Our target is an HNH nuclease domain-containing protein from Streptomyces, possibly a single domain of it: MPMGNAVSGVKKRRRRRPAGWLSRREYAVKRRCEEWGVPYETVSRAKVFNRDGWICQLCGQPIDRVIRFPKPLSKSLDHIVPLSHGPGTPGHVLSNCQAAHLGCNSSKGNRV

Our starting binder is an antibody Fv: VH: EVQLQQSGPELVQPGASVKISCKTSGYFTIKQYIHWVKQSHGKSLEWIGGINLGNGRTSYKQSFKDKATLTVDKSSSTAYMELNSLTSEDSAVYYCATGGFQYWGQGTLVTVSA VL: DILLTQSPAILSVSPGERVSFSCRASQSIDDGQHWFQQRINGSPRLLIEYTSKLVSGIPSRFSGSGSGTDFTLTINSVESEDIADYYCQQSYNRPYTFGSGTKLEIK

Co-folded model of the target and the binder:
């Protein structure tokens, strides 16, 4: 499968990307969606967290932007219906994404 | 500015049920999470549970699972807590909170008469 | 459940004094510890979240510190409006729990 041409080596002016380019995270999610046979759309993580007020939707507590992976209280993008549920699920779309703590997301696992 | 307005005080008899409302106003997000907290007279705060206003998903402290029922009316941005089979031990002020615990309602006093 | 032990139960100080409130957790809660003020007849008011993050609108005389199991709230110069009960709380694991509180009195 062809990879995005901006994945490596772009000595670049900062933030300018070719049209259609995916971040490494989005590219990985797209591959997961293909693996599970579910829909993929590009989703802005910033839009998800800002929409959710930086409140973990699983526990109702704020997400501190400074706390970093892999701490349980660090930020994570949760799929409300996990991608691993396969065909028939909403997939990676804005309406199926929500803000969560990494620990809360991990504890949820494969459940809805 | 986020505001939480709770229903007024309740005086009820043992064995009855009561339903407390918590109406949110101000900045509306697509998803809000409402926590419920009990405070008996002269005692500390006790988390009862919470509910996601967007999808109705609940979480309860185990000791409250058979005592409290949390629901939402998304169209009115109102969360509810129903307390059943009331005893004198349920007499307390009950709070709702959101934004984690940054914004609090004014509290609802529930008094269960002997 | 994670037990939070606050000590002492009552602090009595003069205006302008520095005061510290202690909270000890029964297990590590990382940075998932918070402090609340509750004045008489008032709702709880969040002062410090995640151990040391001062909430917007809270006076800078309040500060929080600690990690793991031992946490401290400090008021570096007590004012008369600080008369209240103070509670620590953890949000590391559900059920969320609160300490029994420390009452601050002004002599």
């Amino acid at each position: 499968m062809p990879m995005g041409n901006a994945v490596s080596g772009v000595k670049k002016r900062r933030r300018r990307r070719p049209a259609g380019w995916l971040s490494r995270r989005e590219y990985a999610v797209k591959r997961r969606c293909e693996e599970w046979g579910v829909p993929y759309e590009t989703v802005s993580r910033a839009k998800v967290f800002n929409r959710d007020g930086w409140i973990c939707q699983l526990c109702g507590q704020p997400i501190d932007r400074v706390i970093r992976f892999p701490k349980p209280l660090s930020k994570s993008l949760d799929h409300i219906v996990p991608l691993s549920h396969g065909p028939g699920t909403p997939g990676h779309v804005l309406s199926n994404c929500q803000a969560a703590h990494l620990g809360c997301n991990s504890s949820k696992g494969n459940r809805v | 500015e986020v505001q939480l307005q709770q229903s007024g005080p309740e005086l009820v008899q043992p064995g009855a049920s009561v339903k407390i409302s918590c109406k949110t106003s101000g900045y509306f997000t697509i998803k809000q999470y409402i926590h419920w907290v009990k405070q008996s007279h002269g005692k500390s705060l006790e988390w009862i549970g919470g509910i996601n206003l967007g999808n109705g998903r609940t979480s309860y402290k185990q000791s409250f699972k058979d005592k409290a029922t949390l629901t939402v009316d998304k169209s009115s941005s109102t969360a509810y807590m129903e307390l059943n089979s009331l005893t004198s031990e349920d007499s307390a002020v009950y709070y709702c909170a959101t934004g984690g615990f940054q914004y609090w309602g004014q509290g609802t006093l529930v008094t269960v008469s002997a | 459940d994670i037990l939070l032990t606050q000590s002492p139960a009552i602090l009595s100080v003069s205006p302008g004094e520095r005061v510290s409130f202690s909270c000890r957790a029964s297990q590590s809660i990382d940075d998932g510890q918070h402090w609340f003020q509750q004045r008489i007849n008032g709702s709880p008011r969040l002062l410090i979240e995640y151990t040391s993050k001062l909430v917007s609108g809270i006076p800078s005389r309040f500060s929080g510190s600690g990690s793991g199991t031992d946490f401290t709230l400090t008021i570096n110069s007590v004012e008369s409006e600080d008369i209240a009960d103070y509670y620590c709380q953890q949000s590391y694991n559900r059920p969320y729990t609160f300490g029994s509180g420390t009452k601050l009195e002004i002599k």

The site is mostly loop. The heavy chain meets target Gln57 through Gln61, while the light chain shares that stretch and reaches on to target Pro62, Asp64 and Leu73. Binder residues are labelled heavy or light and numbered sequentially along each chain. Every structure and outcome here is a computer prediction, with nothing measured in the lab.

## Candidate 1

We begin with light Gly32Phe, in CDR-L1, where glycine grazes target Leu73. This form is predicted to perform far worse than the start. No reliable pose emerges, perhaps because there is no room for a ring. We keep glycine.

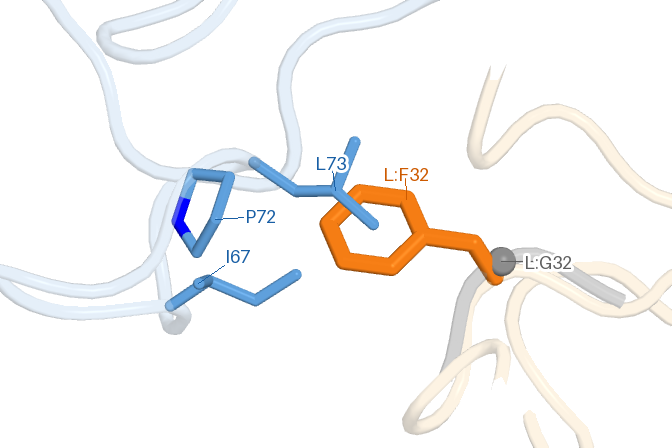
Light Gly32Phe is overlaid on the earlier pose, old residue gray and new orange, with target Ile67, Pro72 and Leu73 in blue. Throughout, dashed lines are the polar contacts of just the one model drawn; the text goes by what most predictions agree on, which may be fewer bonds.

## Candidate 2

Light Tyr92Leu, in CDR-L3, replaces a ring resting against target Leu73. The computed binding call is a gain, so we carry it forward. Leucine touches both target Pro72 and Leu73, and its branched side chain plausibly suits that nonpolar patch.

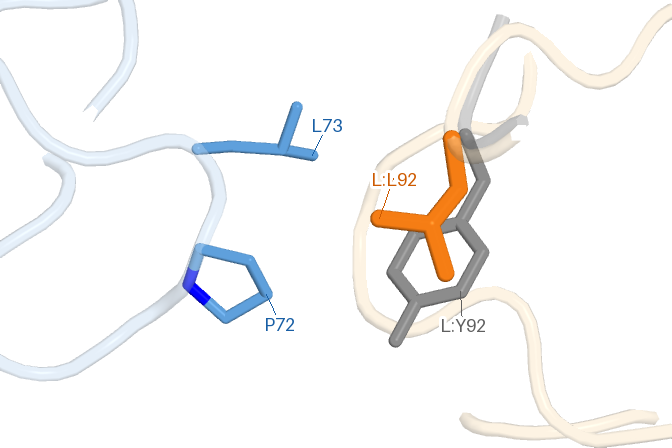
Light Tyr92Leu appears with target Pro72 and Leu73.

## Candidate 3

Now take heavy Asn52His, in CDR-H2. Asparagine hydrogen-bonds to the backbone and side chain of target Gln57. Our model suggests that histidine enhances recognition, and it joins the best design so far. The backbone bond goes, but histidine keeps the side-chain bond and packs against that glutamine, apparently a worthwhile trade.

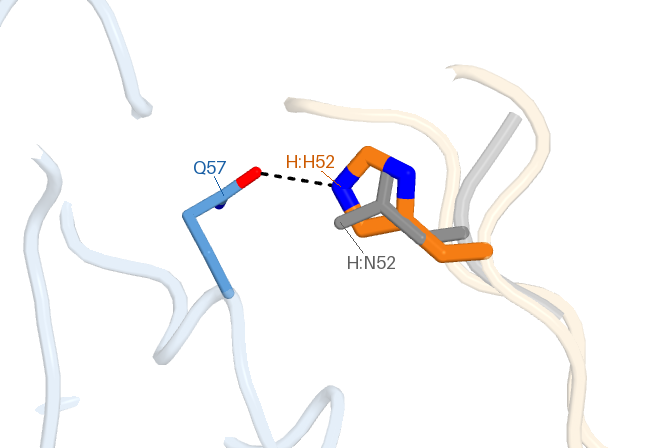
Heavy Asn52His appears with target Gln57.

## Candidate 4

In CDR-H3 we have heavy Gly100Asp + heavy Phe101Ile. The glycine hydrogen-bonds to target Gly60, backbone to backbone, and the phenylalanine lies against target Gln61. With this pair, binding is expected to weaken sharply, so we keep neither. The model cannot place the binder confidently. Aspartate may crowd the backbone bond, though either substitution could be responsible.

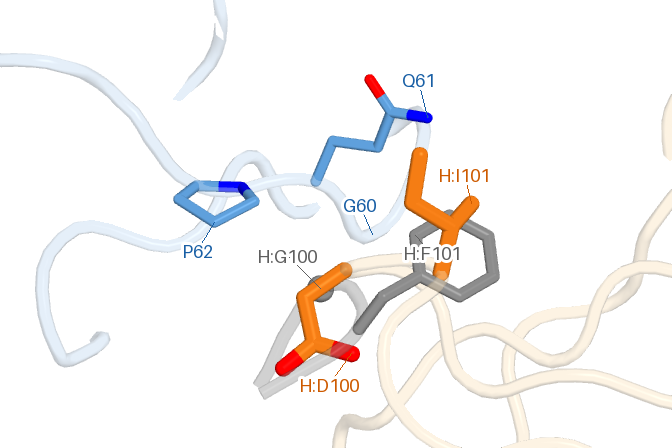
Heavy Gly100Asp + heavy Phe101Ile appear with target Gly60, Gln61 and Pro62.

## Candidate 5

Heavy Gly100Asn changes only the glycine bonded to target Gly60, this time to a neutral amide. It is predicted to perform far worse than the best design so far, and we drop it. Again there is no dependable pose, so trouble here requires neither a charge nor a second substitution.

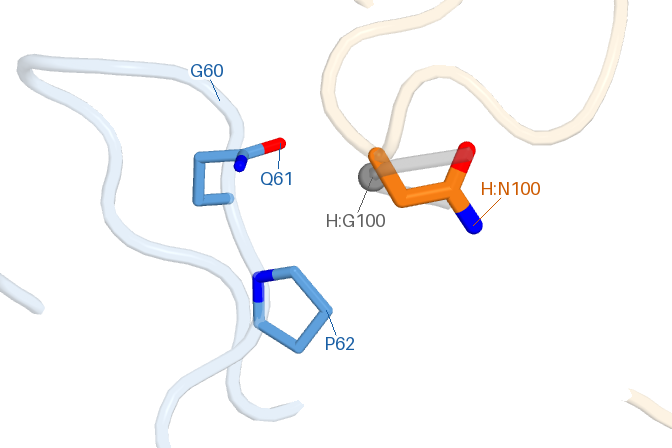
Heavy Gly100Asn appears with target Gly60, Gln61 and Pro62.

## Candidate 6

Next is heavy Ile30Leu + heavy Phe101Leu. The isoleucine, in CDR-H1, now just brushes target Ile55, while the phenylalanine lies against target Gln61. The predicted call is a gain, and both go forward.

Heavy Leu30 has no steady contact and heavy Leu101 hardly reaches target Gln61, but heavy His35 now packs against that glutamine. Removing the ring may let the histidine settle closer, although we cannot credit either substitution alone.

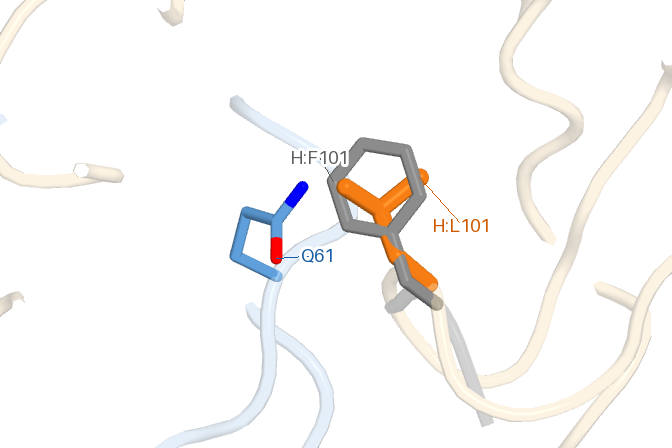
Heavy Phe101Leu appears with target Gln61.

## Candidate 7

Heavy Gly100Ala adds a methyl group at the backbone bond to target Gly60. Our model suggests that this greatly hinders recognition, and it finds no convincing pose. Glycine stays. Since aspartate, asparagine and alanine all fare badly, the position probably lacks space for a side chain or needs a backbone shape that favors glycine.

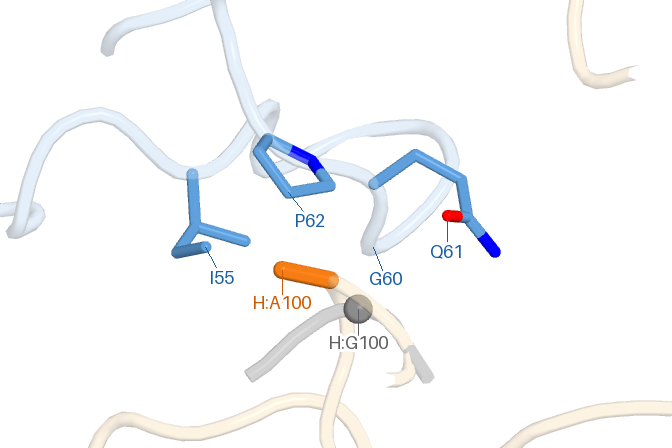
Heavy Gly100Ala is overlaid on the earlier pose with target Ile55, Gly60, Gln61 and Pro62.

## Candidate 8

Consider heavy Leu101Phe + light Ser91Asn. The leucine skims target Gln61, and the serine, in CDR-L3, sits against it. Binding is expected to persist about unchanged, so the pair is not adopted.

Both new residues pack against target Gln61, the asparagine hydrogen-bonds to it, and light Asp31 gains contact with target Ile67. Heavy His35, however, loses its packing against the glutamine, so gains and losses may cancel.

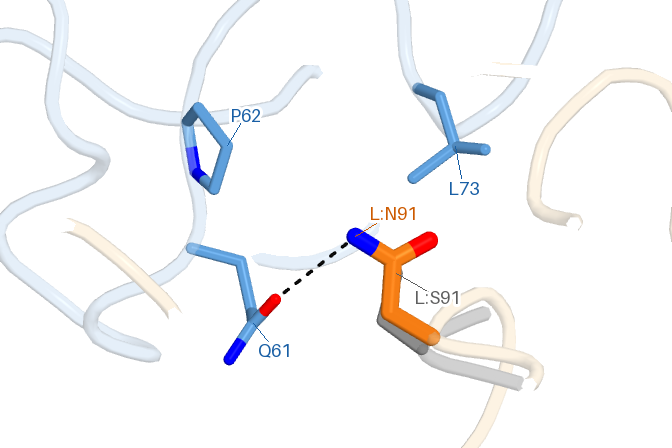
Light Ser91Asn appears with target Gln61, Pro62 and Leu73.

## Candidate 9

Light Leu92Tyr restores the original residue where leucine touches target Pro72 and Leu73. This form is predicted to perform on a par with the best design so far, which keeps leucine. Tyrosine now reaches both target residues too, suggesting that covering the patch matters more than which of the two does it.

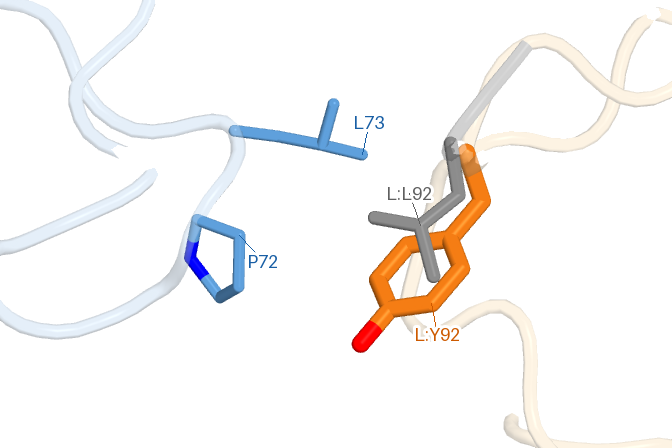
Light Leu92Tyr appears with target Pro72 and Leu73.

## Candidate 10

Heavy His35Leu + light Asp31Glu alters each chain's first CDR. The histidine packs against target Gly60 and Gln61, hydrogen-bonding to the former's backbone and the latter's side chain. The aspartate forms a salt bridge with target Lys71. The computed call is a loss, and we discard the pair.

Glutamate keeps the bridge and packs against target Ile67 and Lys71, while heavy Tyr33 picks up target Gln57 and Leu58. Leucine, though, only grazes target Cys59 and Gly60. Its side chain cannot hydrogen-bond, making it the likelier cause.

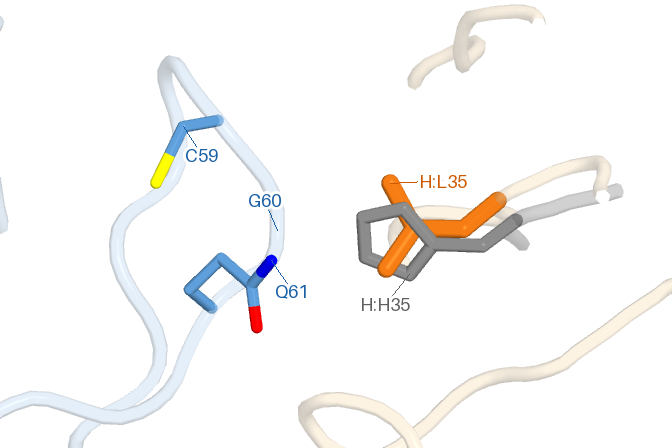
Heavy His35Leu appears with target Cys59, Gly60 and Gln61.

## Candidate 11

Now for light Tyr50Lys + light Tyr96Trp. The first tyrosine, in CDR-L2, hydrogen-bonds to the backbone of target Pro62 and lies across target Pro62, Asp64, Ile67 and Leu73. The second, in CDR-L3, touches target Gln61.

Our model suggests that the pair severely hinders recognition, leaving no trustworthy pose, so both tyrosines stay. Lysine may be a poor replacement for a broad ring, or tryptophan may be too bulky.

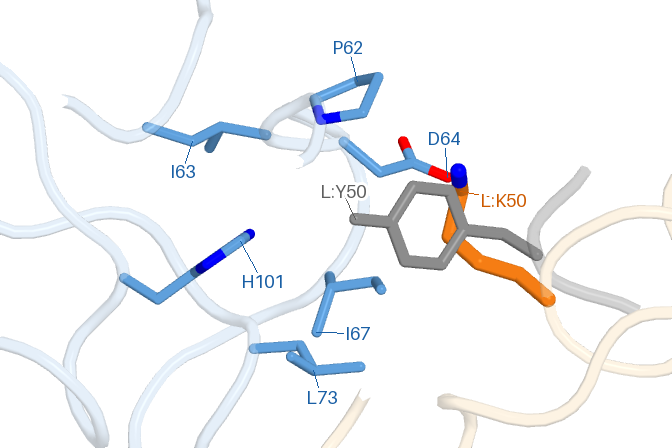
Light Tyr50Lys appears with target Pro62, Ile63, Asp64, Ile67, Leu73 and His101.

## Candidate 12

Heavy Arg57Gln + light Arg94Asp replaces two arginines. The first, in CDR-H2, brushes target Leu58 and Val112, and the second, in CDR-L3, brushes target Leu58 and Cys59. Binding is expected to weaken greatly, and we retain both arginines.

Neither replacement holds a steady contact, and heavy His35 loses its packing against target Gln61. These changes hardly explain so large a drop; the shift toward negative charge may contribute.

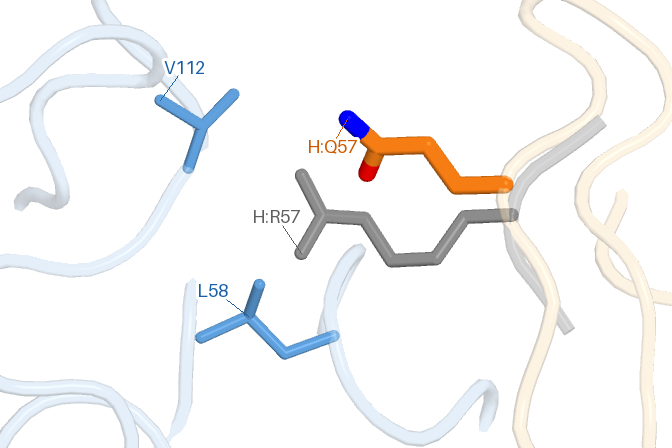
Heavy Arg57Gln appears with target Leu58 and Val112.

## Candidate 13

Within CDR-L3 comes light Leu92Trp + light Arg94Leu. The old leucine covers target Pro72 and Leu73, and the arginine skims target Leu58 and Cys59. This form is predicted to perform far worse and is set aside. Without a reliable pose, we can only suspect tryptophan's bulk or the loss of the arginine.

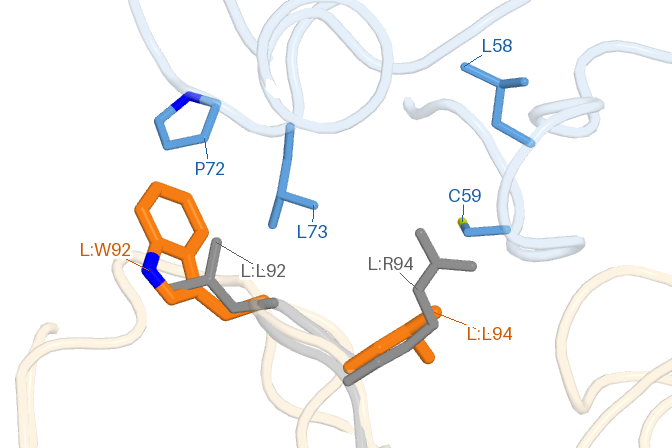
Light Leu92Trp + light Arg94Leu are overlaid on the earlier pose with target Leu58, Cys59, Pro72 and Leu73.

## Candidate 14

Heavy His52Tyr exchanges the ring that packs against and hydrogen-bonds to target Gln57. The modelled call is a large loss, so histidine remains. No pose is convincing. Tyrosine is longer and may overshoot the spot where histidine makes its bond.

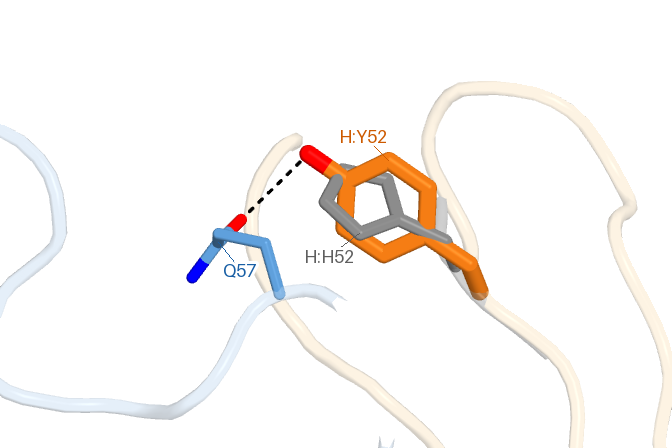
Heavy His52Tyr appears with target Gln57.

## Candidate 15

Heavy His35Asn + light Asp31Tyr revisits the histidine bonded to target Gly60 and Gln61 and the aspartate paired with target Lys71. Our model suggests much poorer recognition, with no settled pose, and we keep neither. Asparagine may lack histidine's reach, and tyrosine cannot form the salt bridge, but we cannot separate their effects.

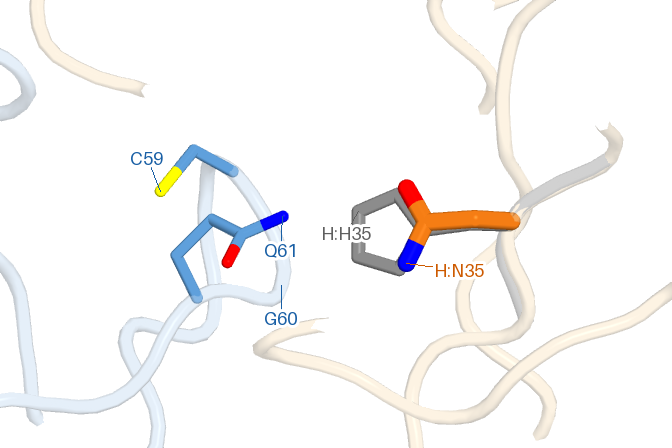
Heavy His35Asn is overlaid on the earlier pose with target Cys59, Gly60 and Gln61.

## Candidate 16

Heavy Leu101Arg puts a long, charged side chain where leucine just reaches target Gln61. Binding is expected to weaken sharply, so leucine stays.

Arginine does hydrogen-bond to that glutamine, and heavy Tyr33 gains packing and a backbone bond with target Gln57. But heavy Gly100 loses its bond to target Gly60, and heavy His35 no longer packs against target Gly60 or Gln61. Arginine seems to make its bond by displacing the central loop.

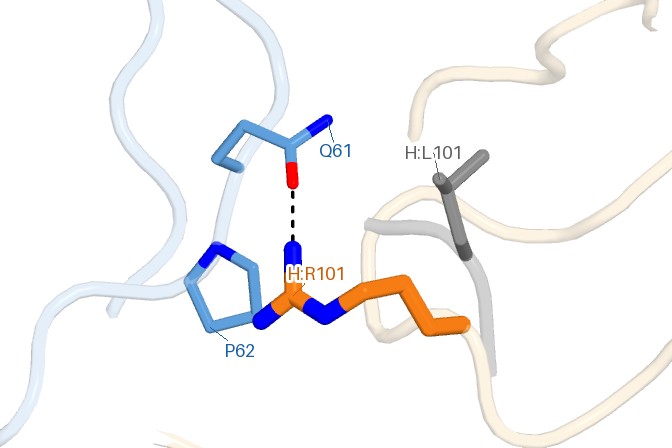
Heavy Leu101Arg appears with target Gln61 and Pro62.

## Candidate 17

Heavy His52Thr puts a small polar residue in place of the ring bonded to target Gln57. This form is predicted to perform far worse, and we drop it. Threonine scarcely reaches that glutamine, and heavy His35 loses its bond and packing with target Gln61. Of the residues tried here, histidine appears to have the most suitable reach and shape.

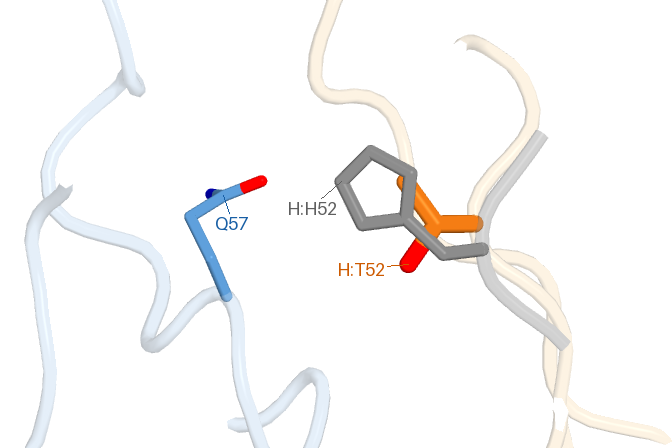
Heavy His52Thr appears with target Gln57.

## Candidate 18

Heavy Tyr33Trp + light Ser91Tyr changes a CDR-H1 tyrosine lying on target Cys59 and Gly60 and the serine beside target Gln61. The computed call is a large loss, and neither is kept. There is no dependable pose, but enlarging both residues may leave too little room for the target loop.

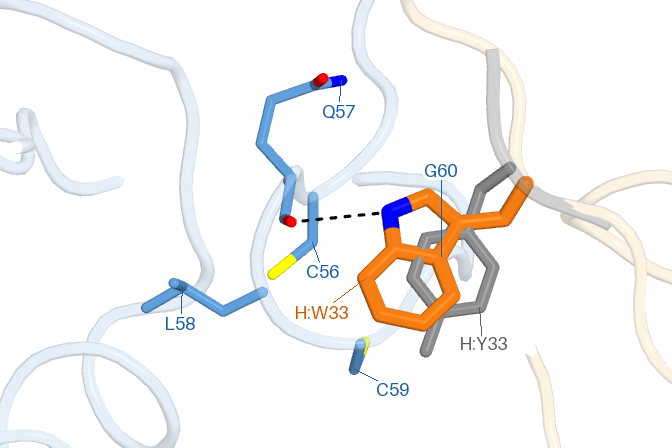
Heavy Tyr33Trp appears with target Cys56, Gln57, Leu58, Cys59 and Gly60.

## What this target wants

The overall best design carries heavy Ile30Leu + heavy Asn52His + heavy Phe101Leu + light Tyr92Leu. It is predicted to bind far better than the start, with a confidently modelled interface.

Its sequence is: VH: EVQLQQSGPELVQPGASVKISCKTSGYFTLKQYIHWVKQSHGKSLEWIGGIHLGNGRTSYKQSFKDKATLTVDKSSSTAYMELNSLTSEDSAVYYCATGGLQYWGQGTLVTVSA VL: DILLTQSPAILSVSPGERVSFSCRASQSIDDGQHWFQQRINGSPRLLIEYTSKLVSGIPSRFSGSGSGTDFTLTINSVESEDIADYYCQQSLNRPYTFGSGTKLEIK

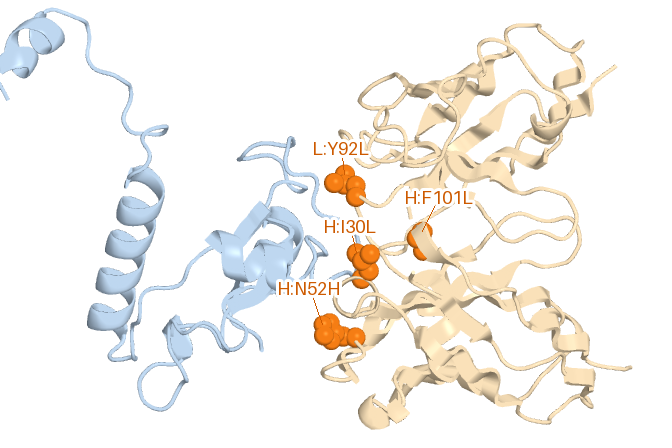
The final complex shows the target in pale blue and the binder in pale orange, with side chains that differ from the start as orange spheres.

The predictions favor a close fit around target Gly60 and Gln61: glycine at heavy 100 for the backbone bond, and histidine at heavy 35 for hydrogen bonding and packing. Heavy Tyr33, light Ser91 and light Tyr96 complete that surface, though they and heavy His35 are changed only in pairs. Heavy 101 accepts the nonpolar leucine or phenylalanine, and heavy 52 does best with histidine against target Gln57.

Farther along, the predictions favor light Tyr50 across the patch around target Pro62, leucine or tyrosine at light 92 over target Pro72 and Leu73, and probably an acidic residue at light 31 for target Lys71.

They argue against a side chain at heavy 100, a bulky ring at light 32, arginine at heavy 101, and tyrosine or threonine at heavy 52. Less certainly, they discourage enlarging the residues around the central loop or removing heavy Arg57 and light Arg94. In these models, a new contact is of little help when it disturbs the fit around target Gly60 and Gln61.